Antibody variants against a TRAM domain-containing protein

The target is a TRAM domain-containing protein from Halobacteriales: MHGNTPYAGRPDEGETTSDRRRSVRRDLASVTASTRSLLTDDFVVGGEVTDGADGLSATVAVRPPVGQVVTVELAPEDLTGDLAPELAAGAALQVLNAPKGVPDHAS

The starting antibody Fv, numbered sequentially along each of its heavy and light chains, is: VH: EVQLVESGGGLVQPGRSLRLSCTASGFFFRLYKMSWVRQAPGKGLEWVAEIRSRSSTGHTEYAESVKGRFTISRDDSKSIVYLQMNSLRTEDTALYYCTRIILELSEDGSKFYQYMDVWGKGTTVTVSS VL: DIQMTQSPSSVSASVGDRVTITCRASQSISSNLNWYQQKPGKAPKLLIYAASTLQSGVPSRFSGSGSGTDFTLTISSLQPEDFASYFCQQAYSLPWTFGGGTKVEME

Structure prediction before any mutation:
């Protein structure tokens, strides 16, 4: 469930499985780059591909400078271009809704 | 203000069905994983079901005790999470909480931690002859 | 399933006491351990996530420690509002599971 979970698929054509993982990583990189471009540099955007019960899963997170991290966990088919502006808006709302003068995430 | 308000609880006979609703407000609902947790009278907490964000996938997970009987779903346009409960049993009697799940990125960006940061007040389901 | 064993099941304490509650996982969960407080007739409230990270707005008298299988919640100086039940919860793997709870009550 967390990162570094081994792929639990069958050992049939590994190239096809590797191609799907590579394709999901490419889509993830595109979404994270697009999300970064909509935000200022004090937002941290990250993503990860993991093995889930129903196949590959993608997780994308945005850490705002104040307020709560916004994270989505998606199937590959839901890793679409409209995600970036949604993530950016959700993360920006965390800054707008944060109590003034009180850091929420001082980890 | 982030709020979750559950409704739809009640008294039903074993074998009957009930649908719970959880109305969310104060946050961009579509982005968040949501869950149901229940608490039998005088007992501890039991996770029941969860549904991933962006409902187009319908990716759900269930506790073994409810698999095949309960269905979690979401309507992102209305910001509502549902729990359809079929074939109800007396052991399903509980206060049912709706929760929002946060996936928190670790400081170094290498891990995700998850937790239930917002809980509703719950809705009571009583399954009794 | 990962079982969470919480102890003690109850503790009688006075205002100002140091209270320690422990939680043991049936397998390593790394730091994927959360603590919740529940007052009578109320919903649970998140106190600590990732074993030791305080949620925003939680008083600093609460602290969490541990990794692997053994975890501790400490209230350094018990206050009147801290009489409540406390639950640990693992977030390492599905199904998410809770400890049986610890009731902290007035001596």
């Amino acid at each position: 469930m967390h990162g570094n979970t081994p792929y639990a698929g069958r050992p049939d054509e590994g190239e096809t499985t590797s191609d799907r993982r590579r394709s999901v990583r490419r889509d993830l990189a595109s979404v994270t780059a697009s999300t970064r471009s909509l935000l200022t540099d004090d937002f941290v955007v990250g993503g990860e591909v993991t093995d889930g019960a129903d196949g590959l899963s993608a997780t994308v997170a945005v850490r705002p400078p104040v307020g709560q991290v916004v994270t989505v966990e998606l199937a590959p088919e839901d890793l679409t271009g409209d995600l970036a502006p949604e993530l950016a808006a959700g993360a920006a709302l965390q800054v707008l809704n944060a109590p003034k003068g009180v850091p929420d995430h001082a980890s | 203000e982030v709020q979750l308000v559950e409704s739809g609880g009640g008294l039903v006979q074993p074998g009957r069905s009930l649908r719970l609703s959880c109305t969310a407000s104060g946050f961009f609902f579509r982005l968040y994983k949501m869950s149901w947790v229940r608490q039998a009278p005088g007992k501890g907490l039991e996770w029941v079901a969860e549904i991933r964000s962006r409902s187009s996938t319908g990716h759900t997970e269930y506790a073994e005790s409810v698999k095949g009987r309960f269905t979690i779903s979401r309507d992102d346009s209305k910001s509502i999470v549902y729990l359809q409960m079929n074939s109800l049993r007396t052991e399903d009697t509980a206060l049912y909480y709706c929760t929002r799940i946060i996936l928190e990125l670790s400081e170094d960006g290498s891990k995700f931690y998850q937790y239930m940061d917002v809980w509703g007040k719950g809705t009571t389901v009583t399954v009794s002859s | 399933d990962i079982q969470m064993t919480q102890s003690p099941s109850s503790v009688s304490a006075s205002v100002g006491d140091r209270v320690t509650i422990t939680c043991r996982a049936s397998q390593s969960i790394s730091s994927n351990l959360n603590w919740y407080q529940q007052k009578p007739g109320k919903a649970p409230k998140l106190l600590i996530y990732a074993a030791s990270t305080l949620q925003s707005g939680v008083p600093s008298r609460f602290s969490g420690s541990g990794s692997g299988t053994d975890f501790t919640l400490t209230i350094s100086s018990l206050q009147p509002e801290d009489f409540a039940s406390y639950f640990c919860q693992q977030a390492y793997s599905l199904p998410w599971t809770f400890g049986g709870g610890t009731k902290v009550e007035m001596e």

All structures and binding effects described here are computed predictions, not laboratory measurements.

1. What's the verdict on heavy I102H, with the starting design as the template? Unfavourable, with weaker predicted binding. Heavy Ile102, in CDR-H3, rests against target Gln68, and with histidine there the antibody cannot be placed reliably. A polar ring may fit this version of the loop less well than a branched hydrocarbon.

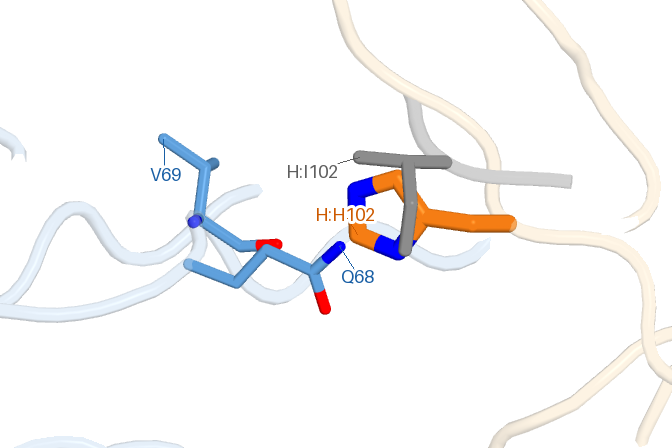
Heavy I102H beside target Gln68 and Val69, with the old side chain gray, the new one orange and target residues blue. Throughout, dashed lines are the polar contacts of just the one model drawn; a bond that most other predictions lack is treated as absent in the text.

2. Hypothetically, would heavy S110G make binding worse or better? Worse, the prediction says. Heavy Ser110 in CDR-H3 only grazes target Glu48, yet the glycine candidate has no dependable docking. So faint a contact explains little, although glycine's flexibility might loosen the loop.

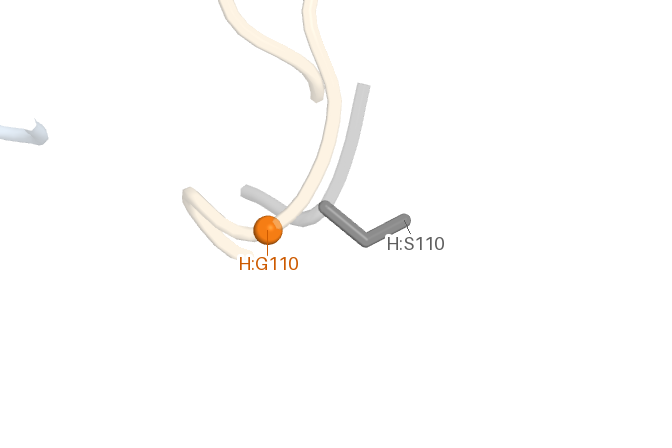
Heavy S110G, with no target residue near enough to draw.

3. In what direction, if any, would heavy S56A move binding? Downward, as modelled. Heavy Ser56 in CDR-H2 hydrogen-bonds to target Asp78, whereas alanine makes no lasting contact. The swap removes just a hydroxyl, a good donor to a carboxylate, so that bond probably accounts for the loss.

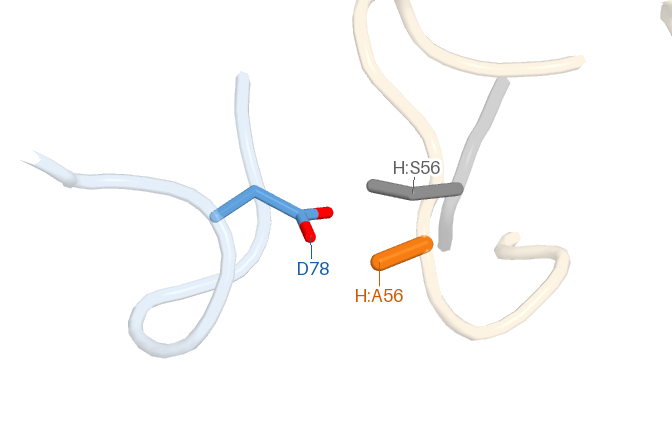
Heavy S56A beside target Asp78.

4. What's the verdict on heavy S53R and R54H with light A91P? Very unfavourable: predicted binding is far weaker. In the template's CDR-H2, heavy Arg54 forms salt bridges with target Asp82 and Glu86, hydrogen-bonds to Thr80 and lies against Leu74 and Leu83. Heavy Ser53 skims target Val72 to Leu74, and light Ala91 in CDR-L3 has no regular partner on the target. The candidate's placement is uncertain. Histidine, shorter and mostly neutral, seems a poor substitute for arginine among acids, but any of the swaps could contribute.

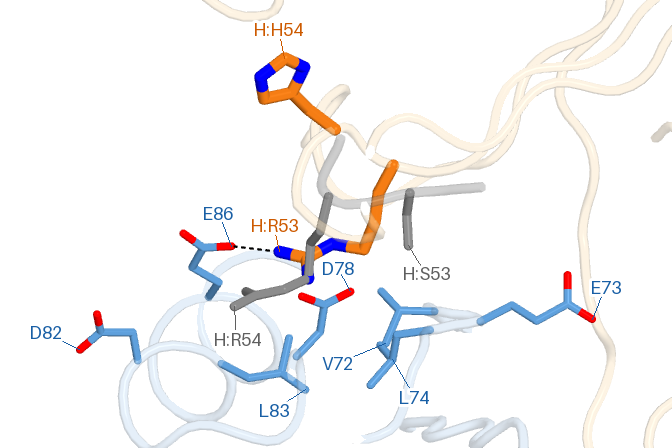
Heavy R54H and S53R near target Val72, Glu73, Leu74, Asp82 and Glu86.

5. Would heavy T57N with E107H make this a worse binder or a better one? Worse, by prediction. Heavy Thr57 in CDR-H2 brushes target Asp78, and heavy Glu107 in CDR-H3 brushes target Arg63. No trustworthy complex emerges after the swaps. Removing a negative charge near the arginine may hurt, though the pair cannot be separated.

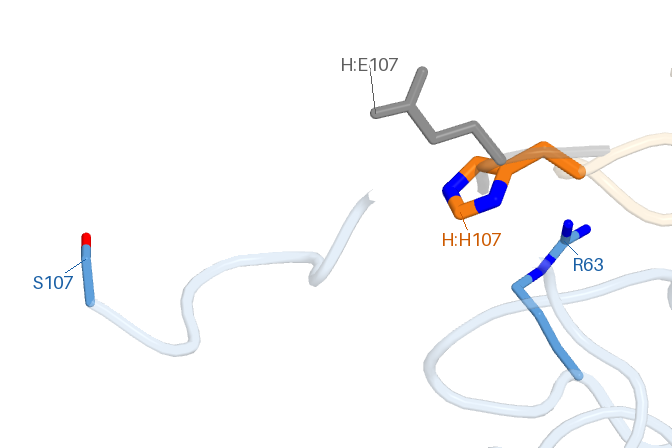
Heavy E107H near target Arg63 and Ser107.

6. Which way, if at all, would heavy F28V move binding? Upward, as computed. Heavy Phe28 in CDR-H1 leans on target Glu86, while valine settles against Ala89 and Gly90, about a turn along the helix. These small residues plausibly let a compact hydrophobic side chain sit close. The antibody shifts, giving up the salt bridge from heavy Lys33 to target Glu73, the hydrogen bond from heavy Arg100 to target Gln68 and the contact of heavy Phe112 with target Ala61. This candidate becomes the template.

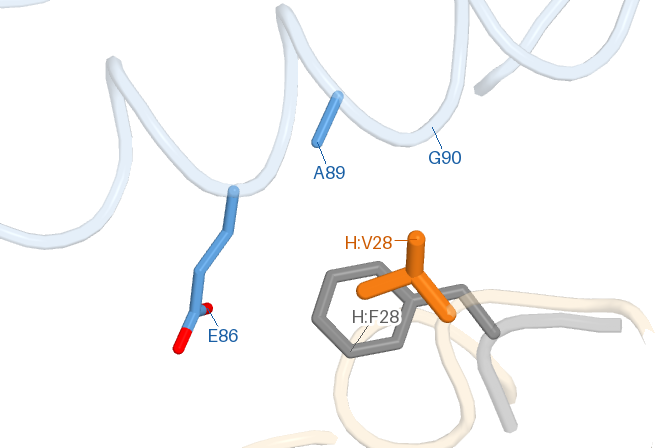
Heavy F28V beside target Glu86, Ala89 and Gly90.

7. What's the verdict on heavy R52K with R54L? Strongly unfavourable, with much weaker binding expected. Within CDR-H2, heavy Arg52 only skims target Glu73 and Ala75. Heavy Arg54 holds its earlier partners, including target Asp82 and Glu86, and in this template also bonds to the backbone of target Asp78. The candidate cannot be docked with confidence. Leucine's side chain can form neither salt bridges nor hydrogen bonds, making it the likelier, though unproven, cause.

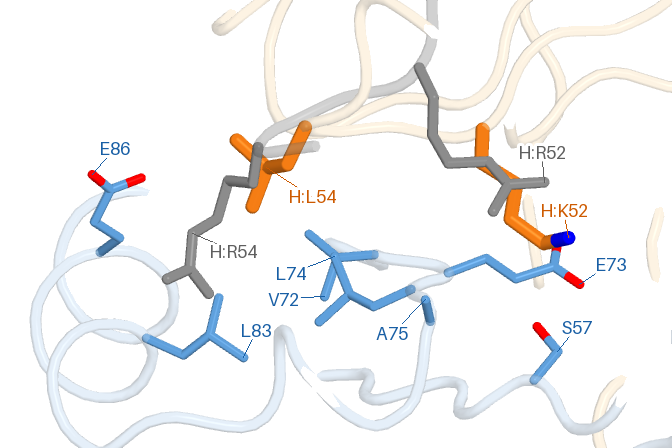
Heavy R54L and R52K near target Glu73, Leu74, Ala75, Leu83 and Glu86.

8. Hypothetically, would heavy G26Y, Y32W and R54H make binding worse or better? Far worse, in the prediction. In CDR-H1, heavy Gly26 lightly touches target Leu93 and Asn97, as heavy Tyr32 does target Val70 and Gln94. The candidate finds no reliable position. Larger rings might crowd the interface, while histidine would probably give up heavy Arg54's salt bridges, but the share of each is unknown.

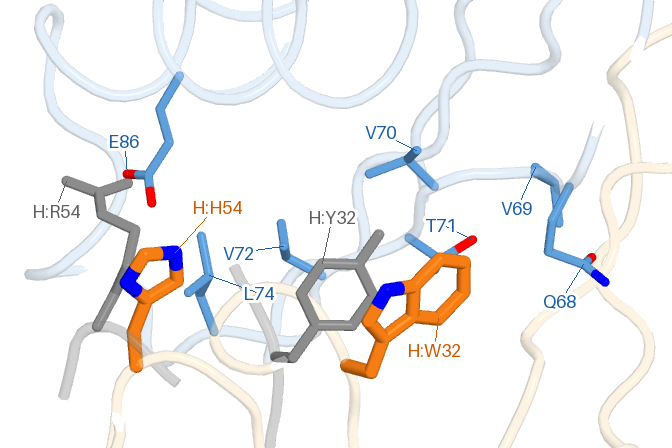
Heavy R54H and Y32W near target Gln68 through Val72, Leu74 and Glu86.

9. In what direction, if any, would heavy L103N, L105P and F112T move binding? Sharply upward, as modelled. All three lie in CDR-H3. Heavy Leu103 contacts target Thr71 and Glu73, with a backbone hydrogen bond to Thr71; asparagine instead meets target Thr59 and Thr71 and hydrogen-bonds to Glu73. Heavy Leu105 has no steady partner, but proline nestles among target Val44, Ala61, Arg63 and Val69, its backbone bonding to Arg63. Heavy Phe112 covers target Thr59 and Thr71, whereas threonine touches Gly47 and Thr59 and bonds to Glu48 through backbone and side chain.

   As the antibody shifts, heavy Tyr32 gains contacts with target Val69 and Thr71, and heavy Lys33 with Glu73, while some contacts with target Asp78, Leu87 and Gly90 lapse. A stiffer loop with small polar groups may suit the target's strands, though this comparison credits no single swap. All three enter the template.

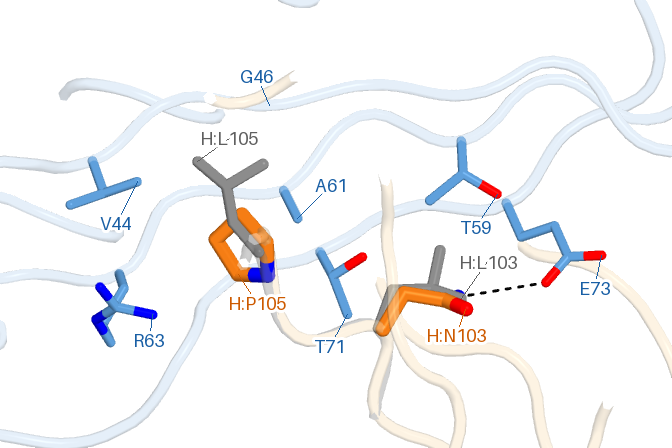
Heavy L103N and L105P near target Val44, Thr59, Ala61, Arg63, Thr71 and Glu73, with the old binder laid onto the new pose.

10. What's the verdict on heavy T112F? Unfavourable: computed binding weakens. Phenylalanine spreads over target Gly46, Gly47, Glu48, Thr59 and Ala61 but lacks threonine's hydrogen bonds to Glu48. Also lost are the bonds from heavy Gly109 to target Gly47 and heavy Arg100 to target Gln68, and heavy Glu61's contact with target Gly52. This reversal isolates heavy Thr112, suggesting that well-placed hydrogen bonds matter more here than broad coverage.

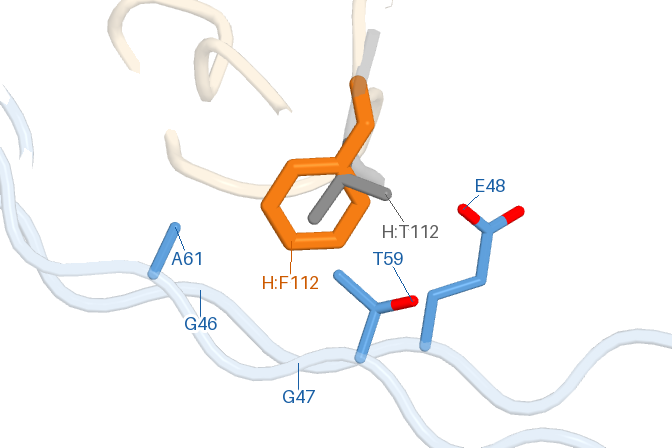
Heavy T112F beside target Gly46, Gly47, Glu48, Thr59 and Ala61.

11. Would heavy Y32R leave binding worse or better? Much worse, by prediction. In this template, heavy Tyr32 hydrogen-bonds to the backbone of target Val69 and rests on Thr71. With arginine, no convincing complex forms. A flexible, charged side chain probably suits this uncharged stretch of the target less well than a flat ring.

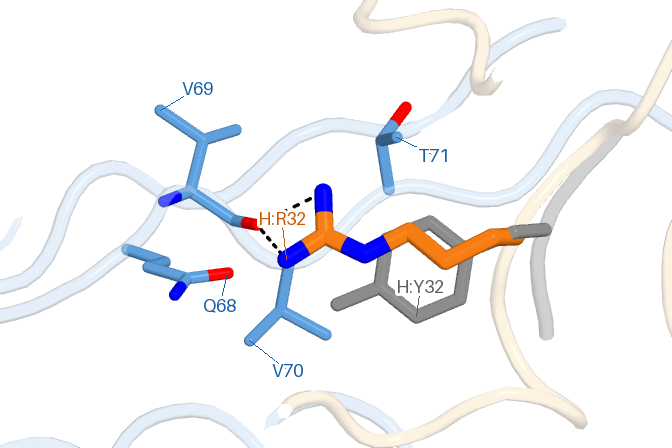
Heavy Y32R beside target Gln68, Val69, Val70 and Thr71.

12. Which way, if at all, would heavy Y32Q with T112L move binding? Steeply downward, as modelled. Heavy Gln32 keeps the bond to target Val69 but loses the contact with Thr71. Heavy Leu112 lies across target Gly46 to Glu48 and Thr59 without bonding to Glu48. The bonds from heavy Asn103 to target Glu73 and heavy Gly109 to target Gly47 also go, although heavy Arg52 gains a contact with target Ser57. Leucine seems to repeat phenylalanine's shortcoming, and losing the tyrosine ring may add to it.

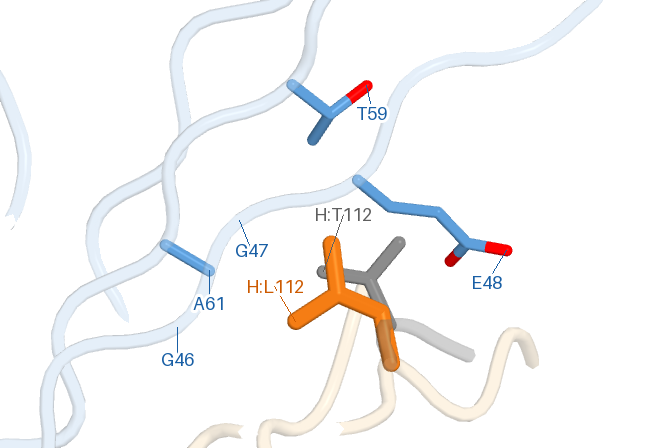
Heavy T112L beside target Gly46, Gly47, Glu48, Thr59 and Ala61.

13. What's the verdict on heavy S53H with E107M? Unfavourable, with weaker binding predicted. Heavy Ser53 now touches target Val72 and hydrogen-bonds to the backbone of Glu73; histidine touches Val72 and Leu74 without those bonds. At heavy position 107, methionine trades a salt bridge with target Arg63 for contact with Val44. Heavy Arg54 also loses its salt bridges, and heavy Leu31 leaves target Val72. The new packing apparently cannot repay the polar losses.

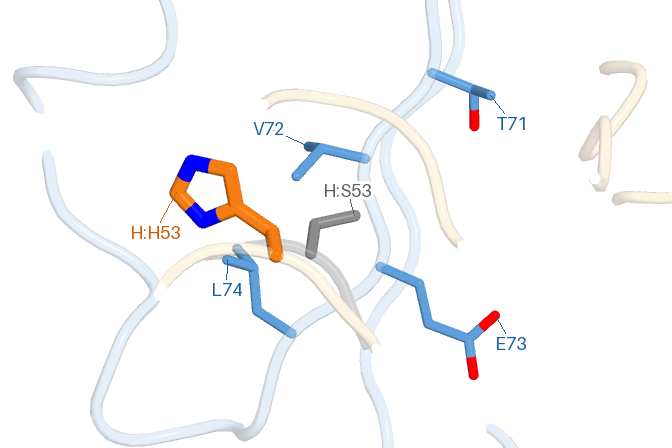
Heavy S53H beside target Thr71, Val72, Glu73 and Leu74.

14. Hypothetically, would heavy I102H with N103L make binding worse or better? Better, the prediction says. Heavy Ile102 contacts target Val69, and histidine reaches Gln68 as well. Heavy Leu103 gives up asparagine's bond to target Glu73, but lies against Thr71 and Val72 and bonds to Thr71 through its backbone. The antibody shifts: heavy Val28 regains target Gly90, and heavy Arg30 adds a salt bridge to target Asp82 and contact with Glu86. Heavy Tyr32 releases target Val69 and Thr71, and heavy Lys33 releases Glu73. Since I102H alone fares worse in the starting design, its value seems to depend on its surroundings. Both swaps join the template.

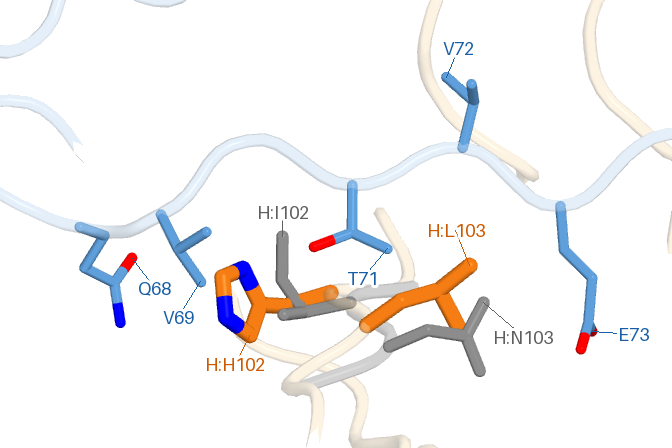
Heavy N103L and I102H near target Gln68, Val69, Thr71, Val72 and Glu73, with the old binder laid onto the new pose.

15. In what direction, if any, would heavy V28S, R30H and H59K move binding? Far downward, as computed. In CDR-H1, heavy Ser28 merely grazes target Gly90 and Leu93, where valine sits against Ala89 and Gly90. Heavy His30 still touches target Glu86 but lacks arginine's salt bridges to it and Asp82. In CDR-H2, heavy Lys59 turns a faint contact with target Asp54 into a salt bridge, and heavy Arg54 and Arg100 gain hydrogen bonds. CDR-H1's looser grip on the helix probably outweighs these gains.

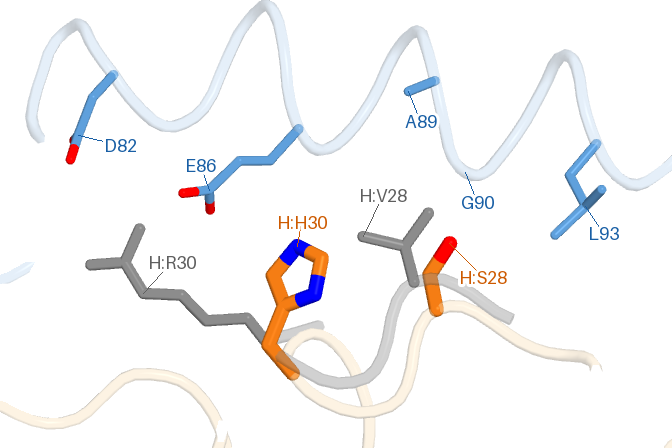
Heavy V28S and R30H near target Asp82, Glu86, Ala89, Gly90 and Leu93.

16. What's the verdict on heavy V28I? Neutral: predicted binding is about the same. Isoleucine keeps valine's contacts with target Ala89 and Gly90 and adds Glu86. The extra carbon seems tolerated without clear benefit, so the template keeps valine.

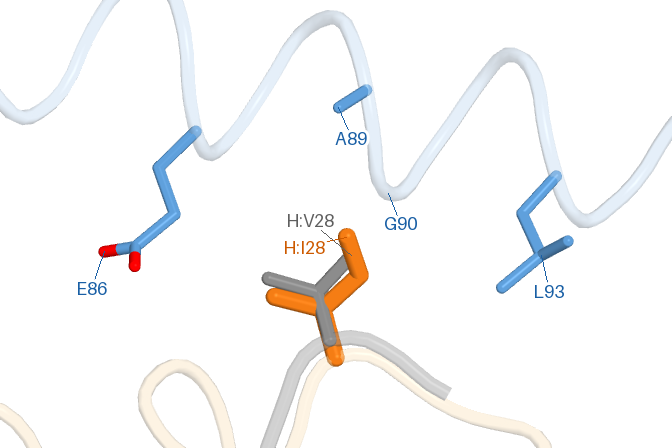
Heavy V28I beside target Glu86, Ala89, Gly90 and Leu93.

17. Would heavy H102F with Y115F make binding worse or better? Far worse, as modelled. In CDR-H3, heavy Phe102 meets target Gln68 and Val69 as histidine does, while heavy Phe115 loses tyrosine's slight touch on Gln68. Both swaps remove polar groups near that glutamine, but the contacts do not explain so large a drop.

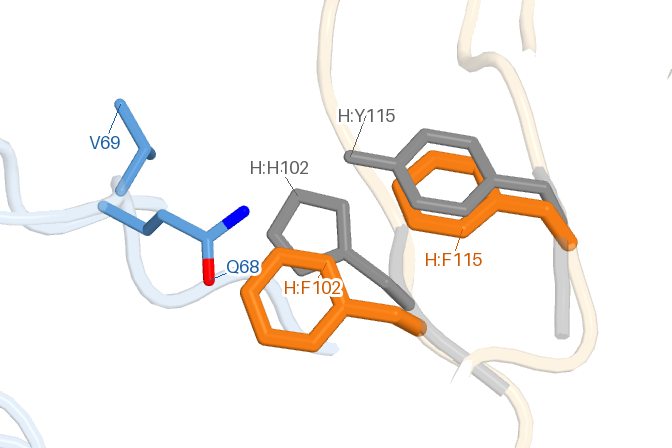
Heavy H102F and Y115F beside target Gln68 and Val69.

The best design overall is candidate 14, predicted to bind far better than the start, with a confidently modelled interface. It differs from the start by heavy F28V, I102H, L105P and F112T: VH: EVQLVESGGGLVQPGRSLRLSCTASGFVFRLYKMSWVRQAPGKGLEWVAEIRSRSSTGHTEYAESVKGRFTISRDDSKSIVYLQMNSLRTEDTALYYCTRIHLEPSEDGSKTYQYMDVWGKGTTVTVSS VL: DIQMTQSPSSVSASVGDRVTITCRASQSISSNLNWYQQKPGKAPKLLIYAASTLQSGVPSRFSGSGSGTDFTLTISSLQPEDFASYFCQQAYSLPWTFGGGTKVEME

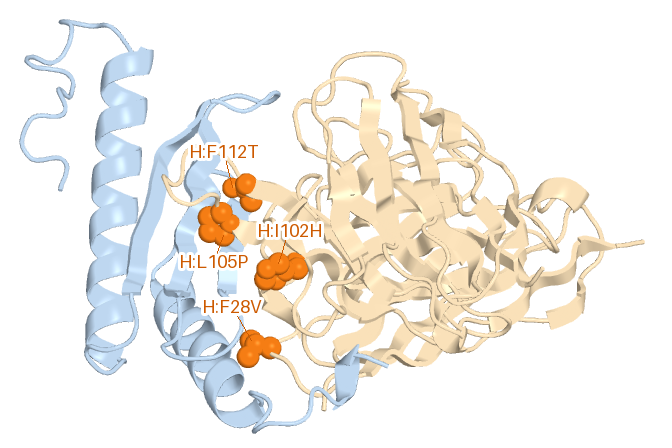
The whole final complex, with the target pale blue, the binder pale orange and side chains that differ from the start as orange spheres.

The predictions favour a heavy chain that holds both the target's helical face and its strands. On the helical face, they favour arginines at heavy 30 and 54 for target Asp82 and Glu86, and a hydroxyl at heavy 56 for target Asp78. Hydrophobic contact comes from heavy Leu31 against target Val72 and Leu87, and from valine or isoleucine at heavy 28 against target Ala89 and Gly90.

Along the strands, they favour heavy His102, Leu103 and Pro105 in combination, covering target Gln68, Val69, Thr71 and Val72. Small, polar threonine beats phenylalanine at heavy 112 where compared directly, although it is not among the final design's main contacts.

The predictions argue against arginine at heavy 32, glycine at heavy 110 and bulky hydrophobic residues at heavy 112. Candidates that replace heavy Arg30 or Arg54, or strip polar groups from heavy 102 and 115, fare far worse too, though that evidence comes only from combined swaps.